Interviewer: The target is a winged helix-turn-helix domain-containing protein from Parvibaculum sp., and the binder is a nanobody. The surface it covers is mostly helical, with nonpolar patches set among many positively charged side chains and a loop carrying an aromatic residue beside it. Structures and outcomes here are all computed, and no laboratory measurement stands behind any statement about binding. Residues are numbered by simply counting along each chain, not by an antibody scheme.

Target: MRQEERYWDHILAVLIVRGGTAPAGDVIAAVARRAGLTAADMRPTNADGRPKYKCHIEAAKQYLRHSGLVVSSGRGTWSITSKGKSSYPLSGKRHIAIKRSGNAHWY

Starting nanobody: EVQLVESGGGLVQPGGSLRLSCVGSGRSLSDYTPGWYRQAPGQEPEFLARILGGDTTIYADSVKGRFTISRDLAKSTVYLQMDYLKPEDTAVYYCNAIPLDGFRDAWGQGTQVTVSS

Structure prediction before any mutation:
């Protein structure tokens, strides 16, 4: 699984609950919490000193932007599109099917 | 954590109406962003409607103008009013709630809607 893929639904969910748009830093922080990242997950950095986890979340956002689900809206804000709102959850469709079969394991 | 239970499904004639209810317990629904999905046999689940943060509503194009999402926070209940029902609306309908803080959505167990003459 790509490092970025684990964050797709978290980015969309954060934007939805915040009314559709939010500052990128706020989204990254909320996504890290939703993904259950620990201090050990957040500590590694790239050669330029930037935390790797933030770069992975930003890469996930670029995938969502390229797919038409998220846009960057000036002054460092991210916004979910209509397509993004209706596509959420990208992976949750499998979890609905599992729930219907009586298996209570949720993503 | 909120627990969700859907009700109000049943058999209805084409052109008819139903109102689905989704009752939340355990925590206030004001702490969640509620939505509705459906799944017909052999198909992927389909998004229908959601109340976003800030109380804006959104709808899938397939149901816009026919379905209306609403909520009554005092009763911890979310509704889906479904009008002008068609046979292709036949599905199990699921209530969903995305927490404003925290990490797992809540999902109901579903209620069957069958539109048939």
């Amino acid at each position: 699984m790509r490092q970025e893929e684990r964050y797709w639904d978290h980015i969309l969910a954060v934007l939805i609950v915040r009314g559709g748009t939010a500052p990128a830093g706020d989204v990254i922080a909320a996504v890290a919490r939703r993904a259950g990242l620990t201090a050990a997950d957040m500590r590694p950095t790239n050669a330029d000193g930037r935390p790797k986890y933030k770069c992975h979340i930003e890469a996930a956002k670029q995938y969502l932007r390229h797919s038409g689900l998220v846009v960057s809206s000036g002054r460092g804000t991210w916004s979910i599109t209509s397509k993004g709102k209706s596509s959420y959850p990208l992976s949750g469709k499998r979890h609905i099917a599992i729930k219907r079969s009586g298996n209570a394991h949720w993503y | 954590e909120v627990q969700l239970v859907e009700s109000g499904g049943g058999l209805v004639q084409p052109g008819g109406s139903l109102r689905l209810s989704c009752v939340g317990s355990g925590r206030s629904l004001s702490d969640y962003t509620p939505g509705w999905y459906r799944q017909a046999p052999g198909q992927e689940p389909e998004f229908l409607a959601r109340i976003l943060g800030g109380d804006t509503t959104i709808y899938a194009d397939s149901v816009k103008g026919r379905f209306t999402i609403s909520r009554d926070l005092a009763k911890s209940t979310v509704y889906l009013q479904m009008d002008y029902l068609k046979p292709e609306d036949t599905a199990v309908y699921y209530c969903n709630a995305i927490p404003l803080d925290g990490f797992r959505d809540a999902w109901g167990q579903g209620t069957q809607v069958t539109v048939s003459s």

How does the starting nanobody sit on that surface?

Designer: Three regions share the work. In CDR3, binder I98 rests against target I16, V17 and Y88, L100 sits on V17, F103 covers R34, and D105 pairs its negative charge with R34 while hydrogen-bonding to Y88. In CDR2, L52 touches target I16 and K85, I58 lies on K85, and the backbone of G53 hydrogen-bonds to the backbone of I16. The framework adds Y37 against target Y88, P89 and I96, with P45, F47, Y94 and W107 filling in around the edge.

Interviewer: The first design carries S28T/L100I/R104P, one mutation in CDR1 and two in CDR3. What happens?

Designer: It is predicted to strengthen binding, and it becomes the running best. Neither position 28 nor position 104 has a steady target contact before or after. I100 touches target V17 more lightly than L100 does. Nearby, though, the backbone of G102 gains a hydrogen bond to target R34, and F103 now also lies on H10. Proline is a stiff residue, so P104 may help hold the loop, but the three mutations arrive together and none can claim the credit.

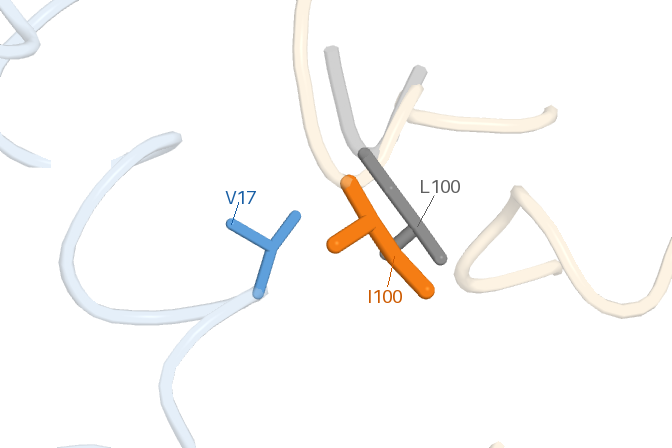
L100I beside target V17, with the old side chain in gray, the new one in orange and the target residue in blue. Each close-up shows one of several predicted models, with close polar atoms joined by dashes; the text goes by what most predictions agree on, which may be fewer bonds.

Interviewer: Next is I98S/I100T, both in CDR3. How does it compare?

Designer: Computed binding goes down by a large margin, so the running best stays. I98 had been resting on target I16, V17 and Y88, with I100 lightly touching V17. With S98 and T100, the model can't settle on a reliable placement, so there are no new contacts to read. Both replacements are more polar than isoleucine, which probably suits this nonpolar patch poorly, though the pair doesn't show which one matters more.

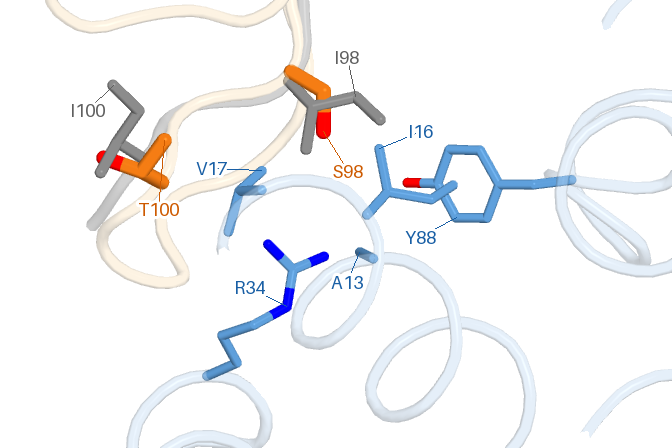
I98S/I100T laid onto the earlier design's pose, near target A13, I16, V17, R34 and Y88.

Interviewer: And I98N/P99F, again in CDR3?

Designer: This too is predicted to weaken binding greatly, and the running best is unchanged. Before the mutations, I98 covers target I16, V17 and Y88, while P99 only grazes V17 and R34. Afterwards the placement is again unreliable. Polar asparagine is an unlikely substitute for isoleucine against nonpolar neighbors, but the large F99 changes at the same time, so the blame can't be divided.

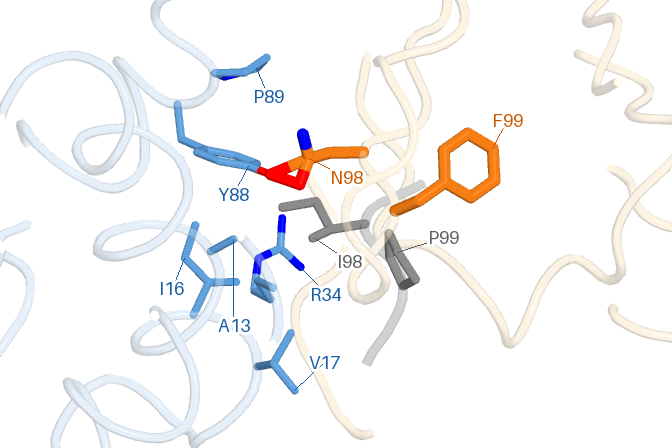
I98N/P99F near target A13, I16, V17, R34, Y88 and P89.

Interviewer: What about I100T/F103L?

Designer: It is predicted to impair binding severely, and it isn't carried forward. T100 keeps the same light touch on target V17 that I100 has. The visible loss is at 103, where F103 covers H10 and R34 but L103 only grazes R34. The backbone hydrogen bond from G102 to R34 goes as well. Losing the aromatic ring is a plausible cause, though the mutations aren't separated.

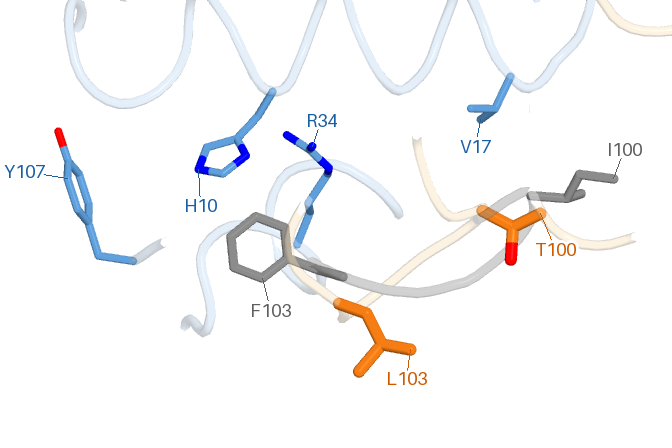
I100T/F103L near target H10, V17, R34 and Y107.

Interviewer: T33I/I98V/D101H changes CDR1 and CDR3 together. Where does that land?

Designer: Far below the running best in computed binding, so it is dropped. I33 gains a firm contact with target V17, where T33 only brushes I16 and V17. V98 keeps V17 but loses I16 and Y88, and H101 gives up the salt bridge D101 makes with R33. The whole pose shifts, and P45 comes away from I96. Several contacts vanish at once, and nothing here says which mutation drives the drop.

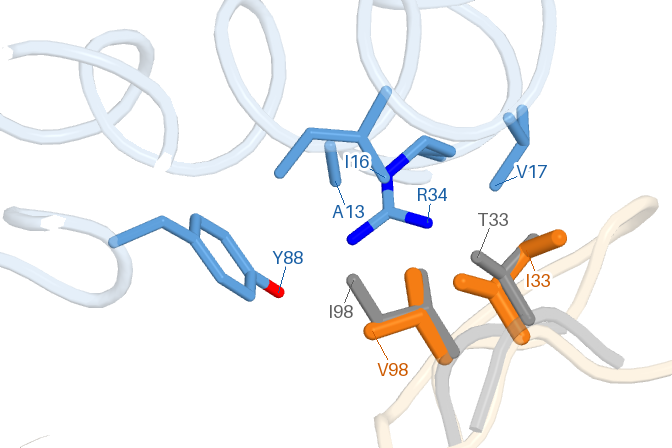
T33I/I98V near target A13, I16, V17, R34 and Y88.

Interviewer: I98T is a single mutation. What does it do?

Designer: Computed binding stays about level, and the running best is kept. T98 still rests on target V17 but lets go of I16 and Y88. The pose shifts, and other binder residues move in: T33 onto V17, R50 onto I16 and L52 onto G19. Those new contacts may make up for what the smaller, more polar side chain gives away.

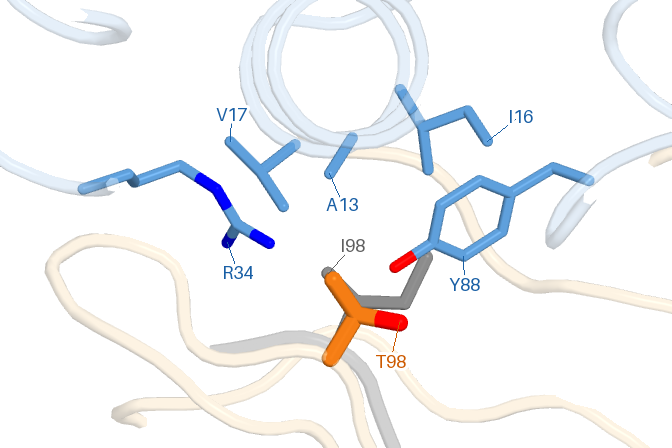
I98T near target A13, I16, V17, R34 and Y88.

Interviewer: Now L52Q, a single mutation in CDR2.

Designer: It is predicted to improve binding, and it becomes the running best. L52 lies on target K85, whereas Q52 lies on I16 and G19 and its side chain hydrogen-bonds to the backbone of G19. The backbone pairing between G53 and I16 also appears. Glutamine can form a side-chain hydrogen bond and leucine can't, which is a likely part of the gain.

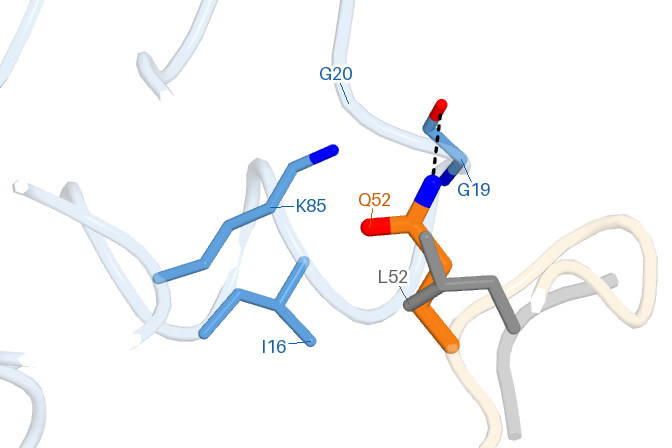
L52Q near target I16, G19, G20 and K85.

Interviewer: T33S/I58F, in CDR1 and CDR2?

Designer: Computed binding goes up again, and this design is the new running best. S33 touches target I16 and V17 only lightly, where T33 sits firmly on V17. F58 covers both S82 and K85, while I58 reaches only K85. Q52 leaves G19 and settles on K85 instead. The larger aromatic surface at 58 may help, but T33S comes with it, so the credit stays shared.

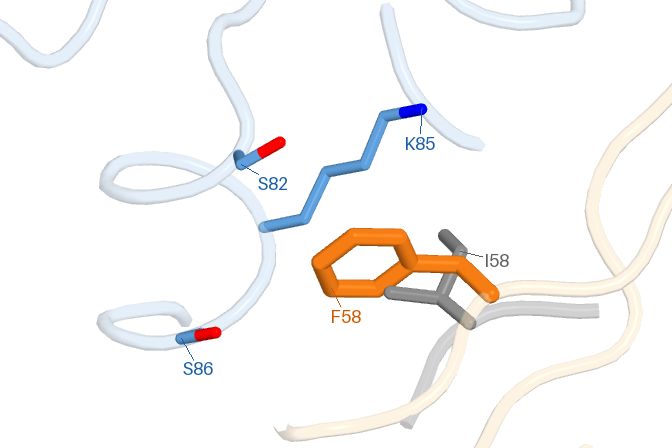
I58F near target S82, K85 and S86.

Interviewer: What about Q52M/I100V?

Designer: There is no real change in predicted binding, so the running best stands. Q52 hydrogen-bonds to target K85 and rests on it. M52 loses that bond but spreads over I16, G19 and K85. V100 grazes V17 just as I100 does, and I98 adds a contact with A13. The wider nonpolar contact plausibly offsets the missing hydrogen bond.

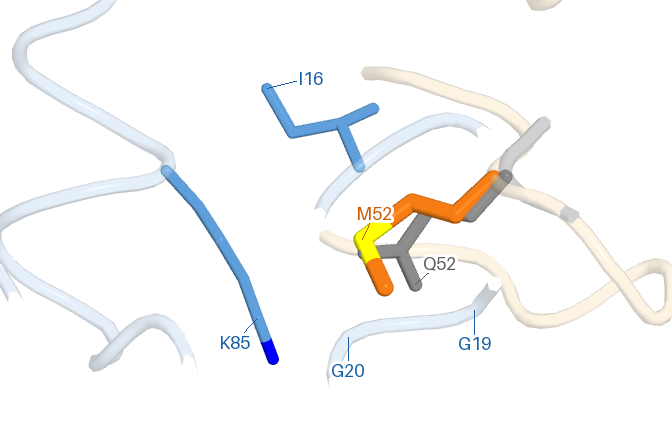
Q52M near target I16, G19, G20 and K85.

Interviewer: G53F/F58I keeps us in CDR2. How does it fare?

Designer: It is predicted to weaken binding by a wide margin and is left behind. The backbone bond between G53 and target I16 disappears, and F53 offers only light touches on I16, V17 and G19. I58 keeps K85 but loses S82. Glycine's lack of a side chain may be what lets the loop come close, so G53F is a reasonable suspect, especially as an earlier running best carries I58. The pair still leaves that unproven.

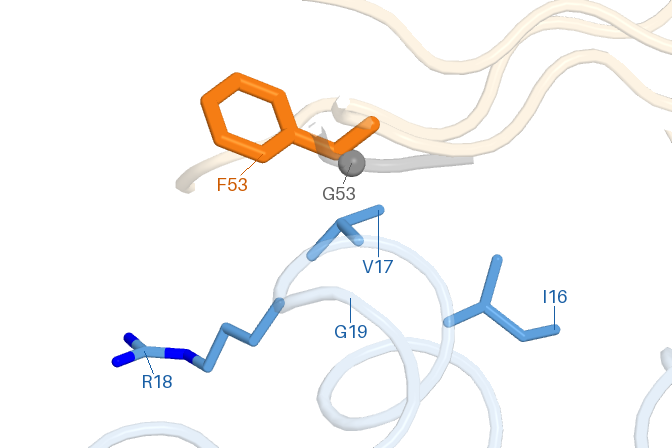
G53F near target I16, V17, R18 and G19.

Interviewer: Then I98L/P99T/F103V, all in CDR3.

Designer: Computed binding goes down, and the running best holds. L98 does well on paper, keeping target I16, V17 and Y88 and adding A13. The backbone of T99 gains a hydrogen bond to R34, but the one from G102 is lost. V103 merely grazes R34 and drops H10. The pose shifts too, bringing P45 onto W106 and I100 more firmly onto V17. Valine's smaller, non-aromatic side chain is a likely weak point, though not an isolated one.

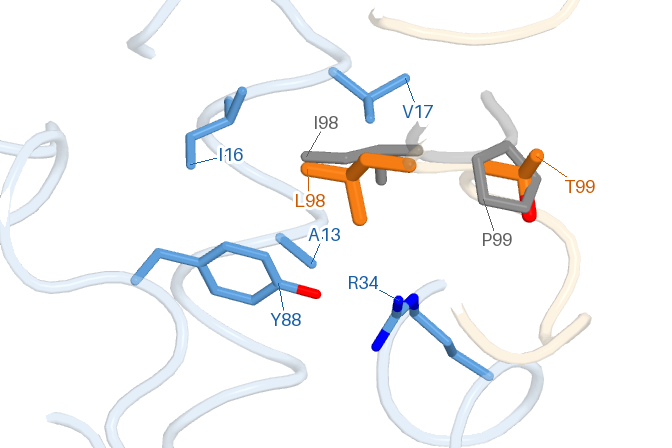
I98L/P99T near target A13, I16, V17, R34 and Y88.

Interviewer: F58Y is a single mutation in CDR2. What is the outcome?

Designer: Predicted binding is essentially unchanged, and F58 stays in the running best. Y58 still lies on target K85 but leaves S82, while Q52 moves its packing from K85 to I16. Tyrosine keeps the aromatic ring, which probably explains why so little is lost.

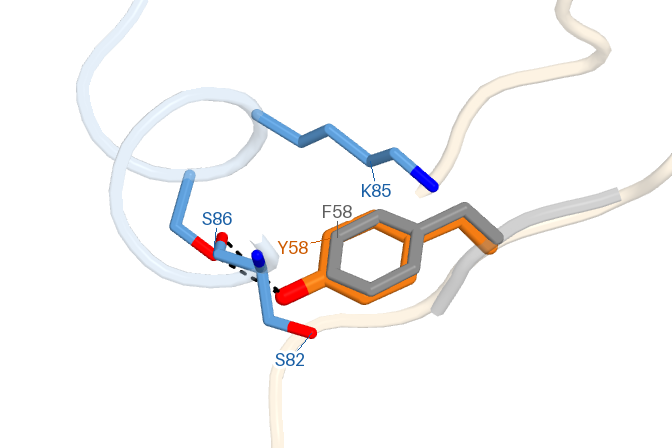
F58Y near target S82, K85 and S86.

Interviewer: And D101T, in CDR3?

Designer: This one comes out roughly even, so the running best isn't replaced. D101 forms a salt bridge with target R33, and T101 has no steady contact at all. Meanwhile D105 gains a salt bridge with R34. One charge pairing replaces another, which may be why the computed result barely moves.

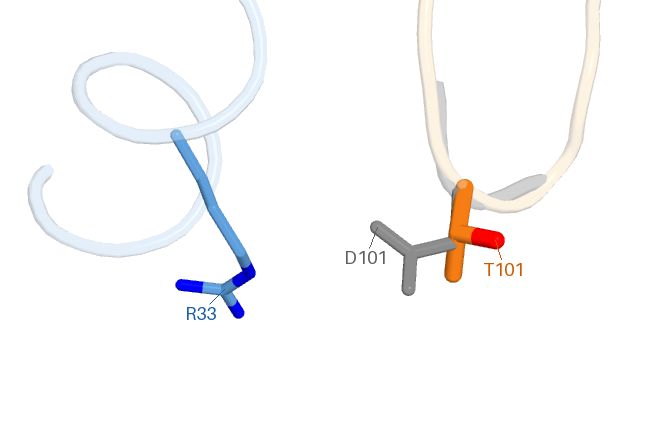
D101T near target R33.

Interviewer: G53L/F58R returns to CDR2. What do the predictions say?

Designer: It is predicted to impair binding severely, and the running best remains. L53 moves the backbone hydrogen bond from target I16 to V17 and rests on V17. R58 lies on K85 without S82, placing two positive charges close together, and Q52 loses both its hydrogen bond to K85 and its packing there. Repulsion between like charges is a fair guess, but L53 may contribute as well.

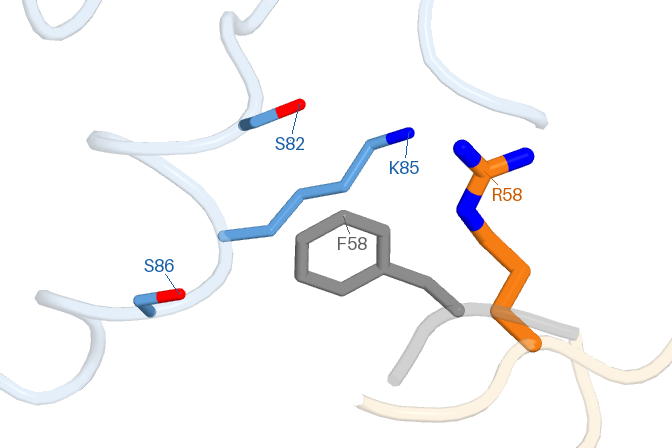
F58R near target S82, K85 and S86.

Interviewer: How does F103Y compare?

Designer: It is about equal to the running best, which stays in place. Y103 covers target H10 and R34 just as F103 does, and D105 picks up a salt bridge with R34. With the aromatic ring retained, the similar result makes sense.

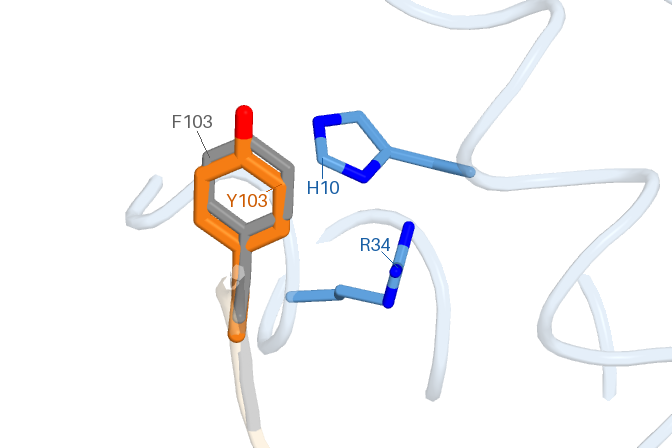
F103Y near target H10 and R34.

Interviewer: S33E puts a charge in CDR1. What follows?

Designer: It is predicted to weaken binding, and S33 is kept. E33 actually makes a firmer contact with target V17 than S33, which only brushes I16 and V17. D105 also gains a salt bridge with R34, yet the backbone bond between G53 and I16 is lost. A charged side chain against nonpolar valine is probably a poor trade.

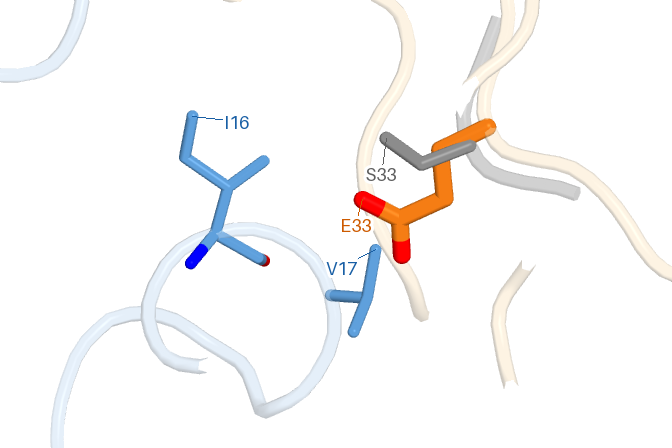
S33E near target I16 and V17.

Interviewer: R50W/D101Q?

Designer: Computed binding goes down sharply, and the running best is unchanged. R50 only skims target I16 and Y88, while W50 sits firmly on both and its side chain hydrogen-bonds to the backbone of K85. Q101 loses the salt bridge with R33, but D101T loses it too at little predicted cost. The contacts don't explain a fall this large.

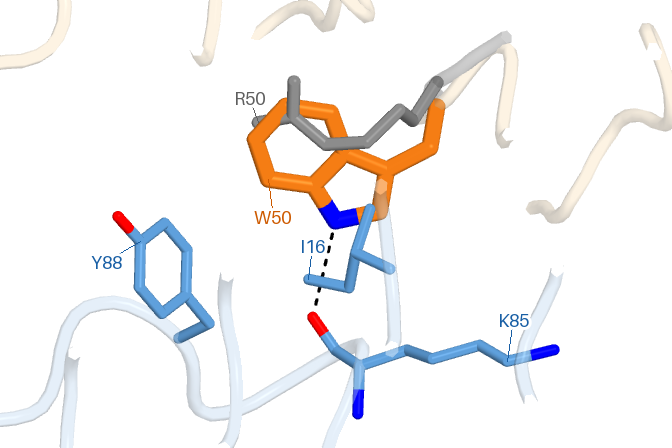
R50W near target I16, K85 and Y88.

Interviewer: R50F/D105E?

Designer: It is predicted to impair binding, so it goes no further. F50 rests on target I16 and K85, and E105 keeps both the hydrogen bond and the packing that D105 has with Y88. Q52 shifts its packing from K85 to I16. Nothing in these contacts clearly accounts for the loss.

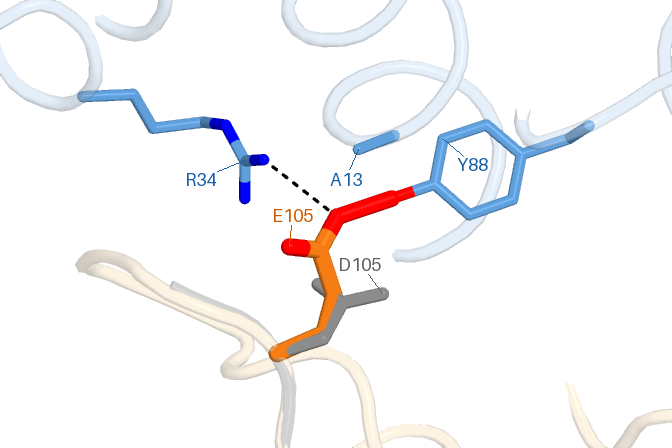
D105E near target A13, R34 and Y88.

Interviewer: And F58E/I98T?

Designer: It is predicted to weaken binding greatly, and the running best stays. E58 forms a salt bridge with target K85 but leaves S82. T98 keeps V17, gains a hydrogen bond to Y88 and loses I16. As the pose shifts, S33 settles on V17 and D105 pairs with R34, but Q52 loses K85 and G53 loses I16. I98T alone is nearly neutral in an earlier background, so suspicion falls on E58, without proof.

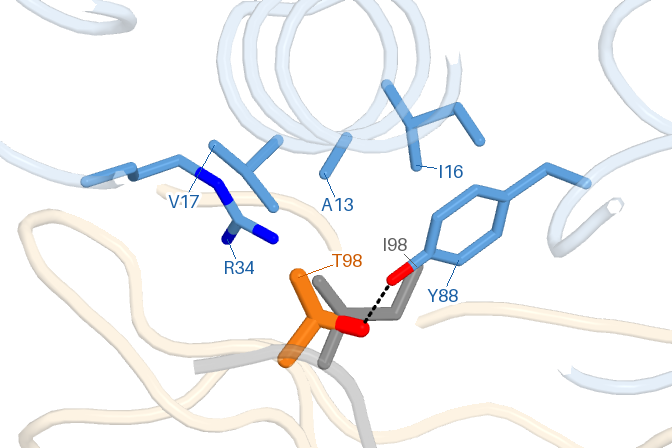
I98T near target A13, I16, V17, R34 and Y88.

Interviewer: Which design is the overall best, then?

Designer: The one that first appears with T33S/I58F. Relative to the starting nanobody it carries S28T/T33S/L52Q/I58F/L100I/R104P, and its computed binding is far better than the start's.

Final nanobody: EVQLVESGGGLVQPGGSLRLSCVGSGRTLSDYSPGWYRQAPGQEPEFLARIQGGDTTFYADSVKGRFTISRDLAKSTVYLQMDYLKPEDTAVYYCNAIPIDGFPDAWGQGTQVTVSS

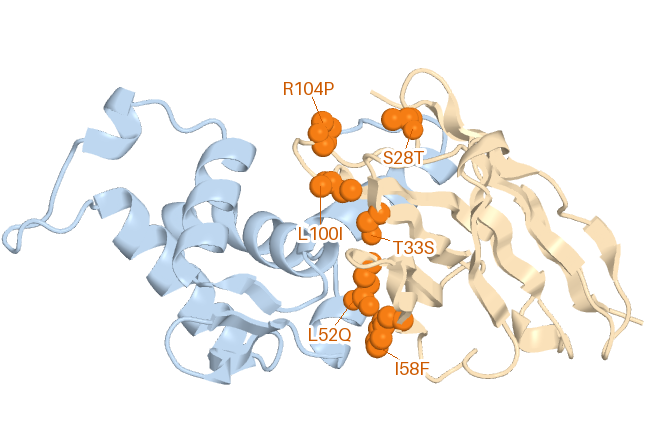
The whole final complex, with the target in pale blue, the nanobody in pale orange and the side chains that differ from the start as orange spheres.

Interviewer: What does this target want from a binder?

Designer: The predictions favor a nonpolar side chain at 98, against target I16, V17 and Y88. Threonine alone is tolerated there, while serine and asparagine appear only in designs that fall far. At 103 they favor an aromatic ring over H10 and R34: tyrosine matches phenylalanine, and leucine and valine occur only in losing combinations. At 58, phenylalanine or tyrosine suits K85, and both charged replacements sit in poor pairs.

At 52, glutamine is predicted to beat leucine, and methionine holds level alongside I100V. Glycine looks worth keeping at 53, since both larger residues come with steep predicted losses, though always with a partner mutation. Position 33 favors something small and uncharged, with glutamate alone predicted to hurt. Position 100 touches V17 only lightly and accepts isoleucine or valine, while threonine appears only in failing pairs.

Acidic residues at 101 and 105 suit target R33 and R34, yet the one at 101 can become threonine at little predicted cost. Keeping R50 is the cautious choice, for reasons the contacts don't reveal. The framework contacts from Y37, P45, F47, Y94 and W107 are never varied, so their importance remains an assumption. Above all, a new contact doesn't guarantee a better prediction: several designs gain salt bridges or packing and still fall behind.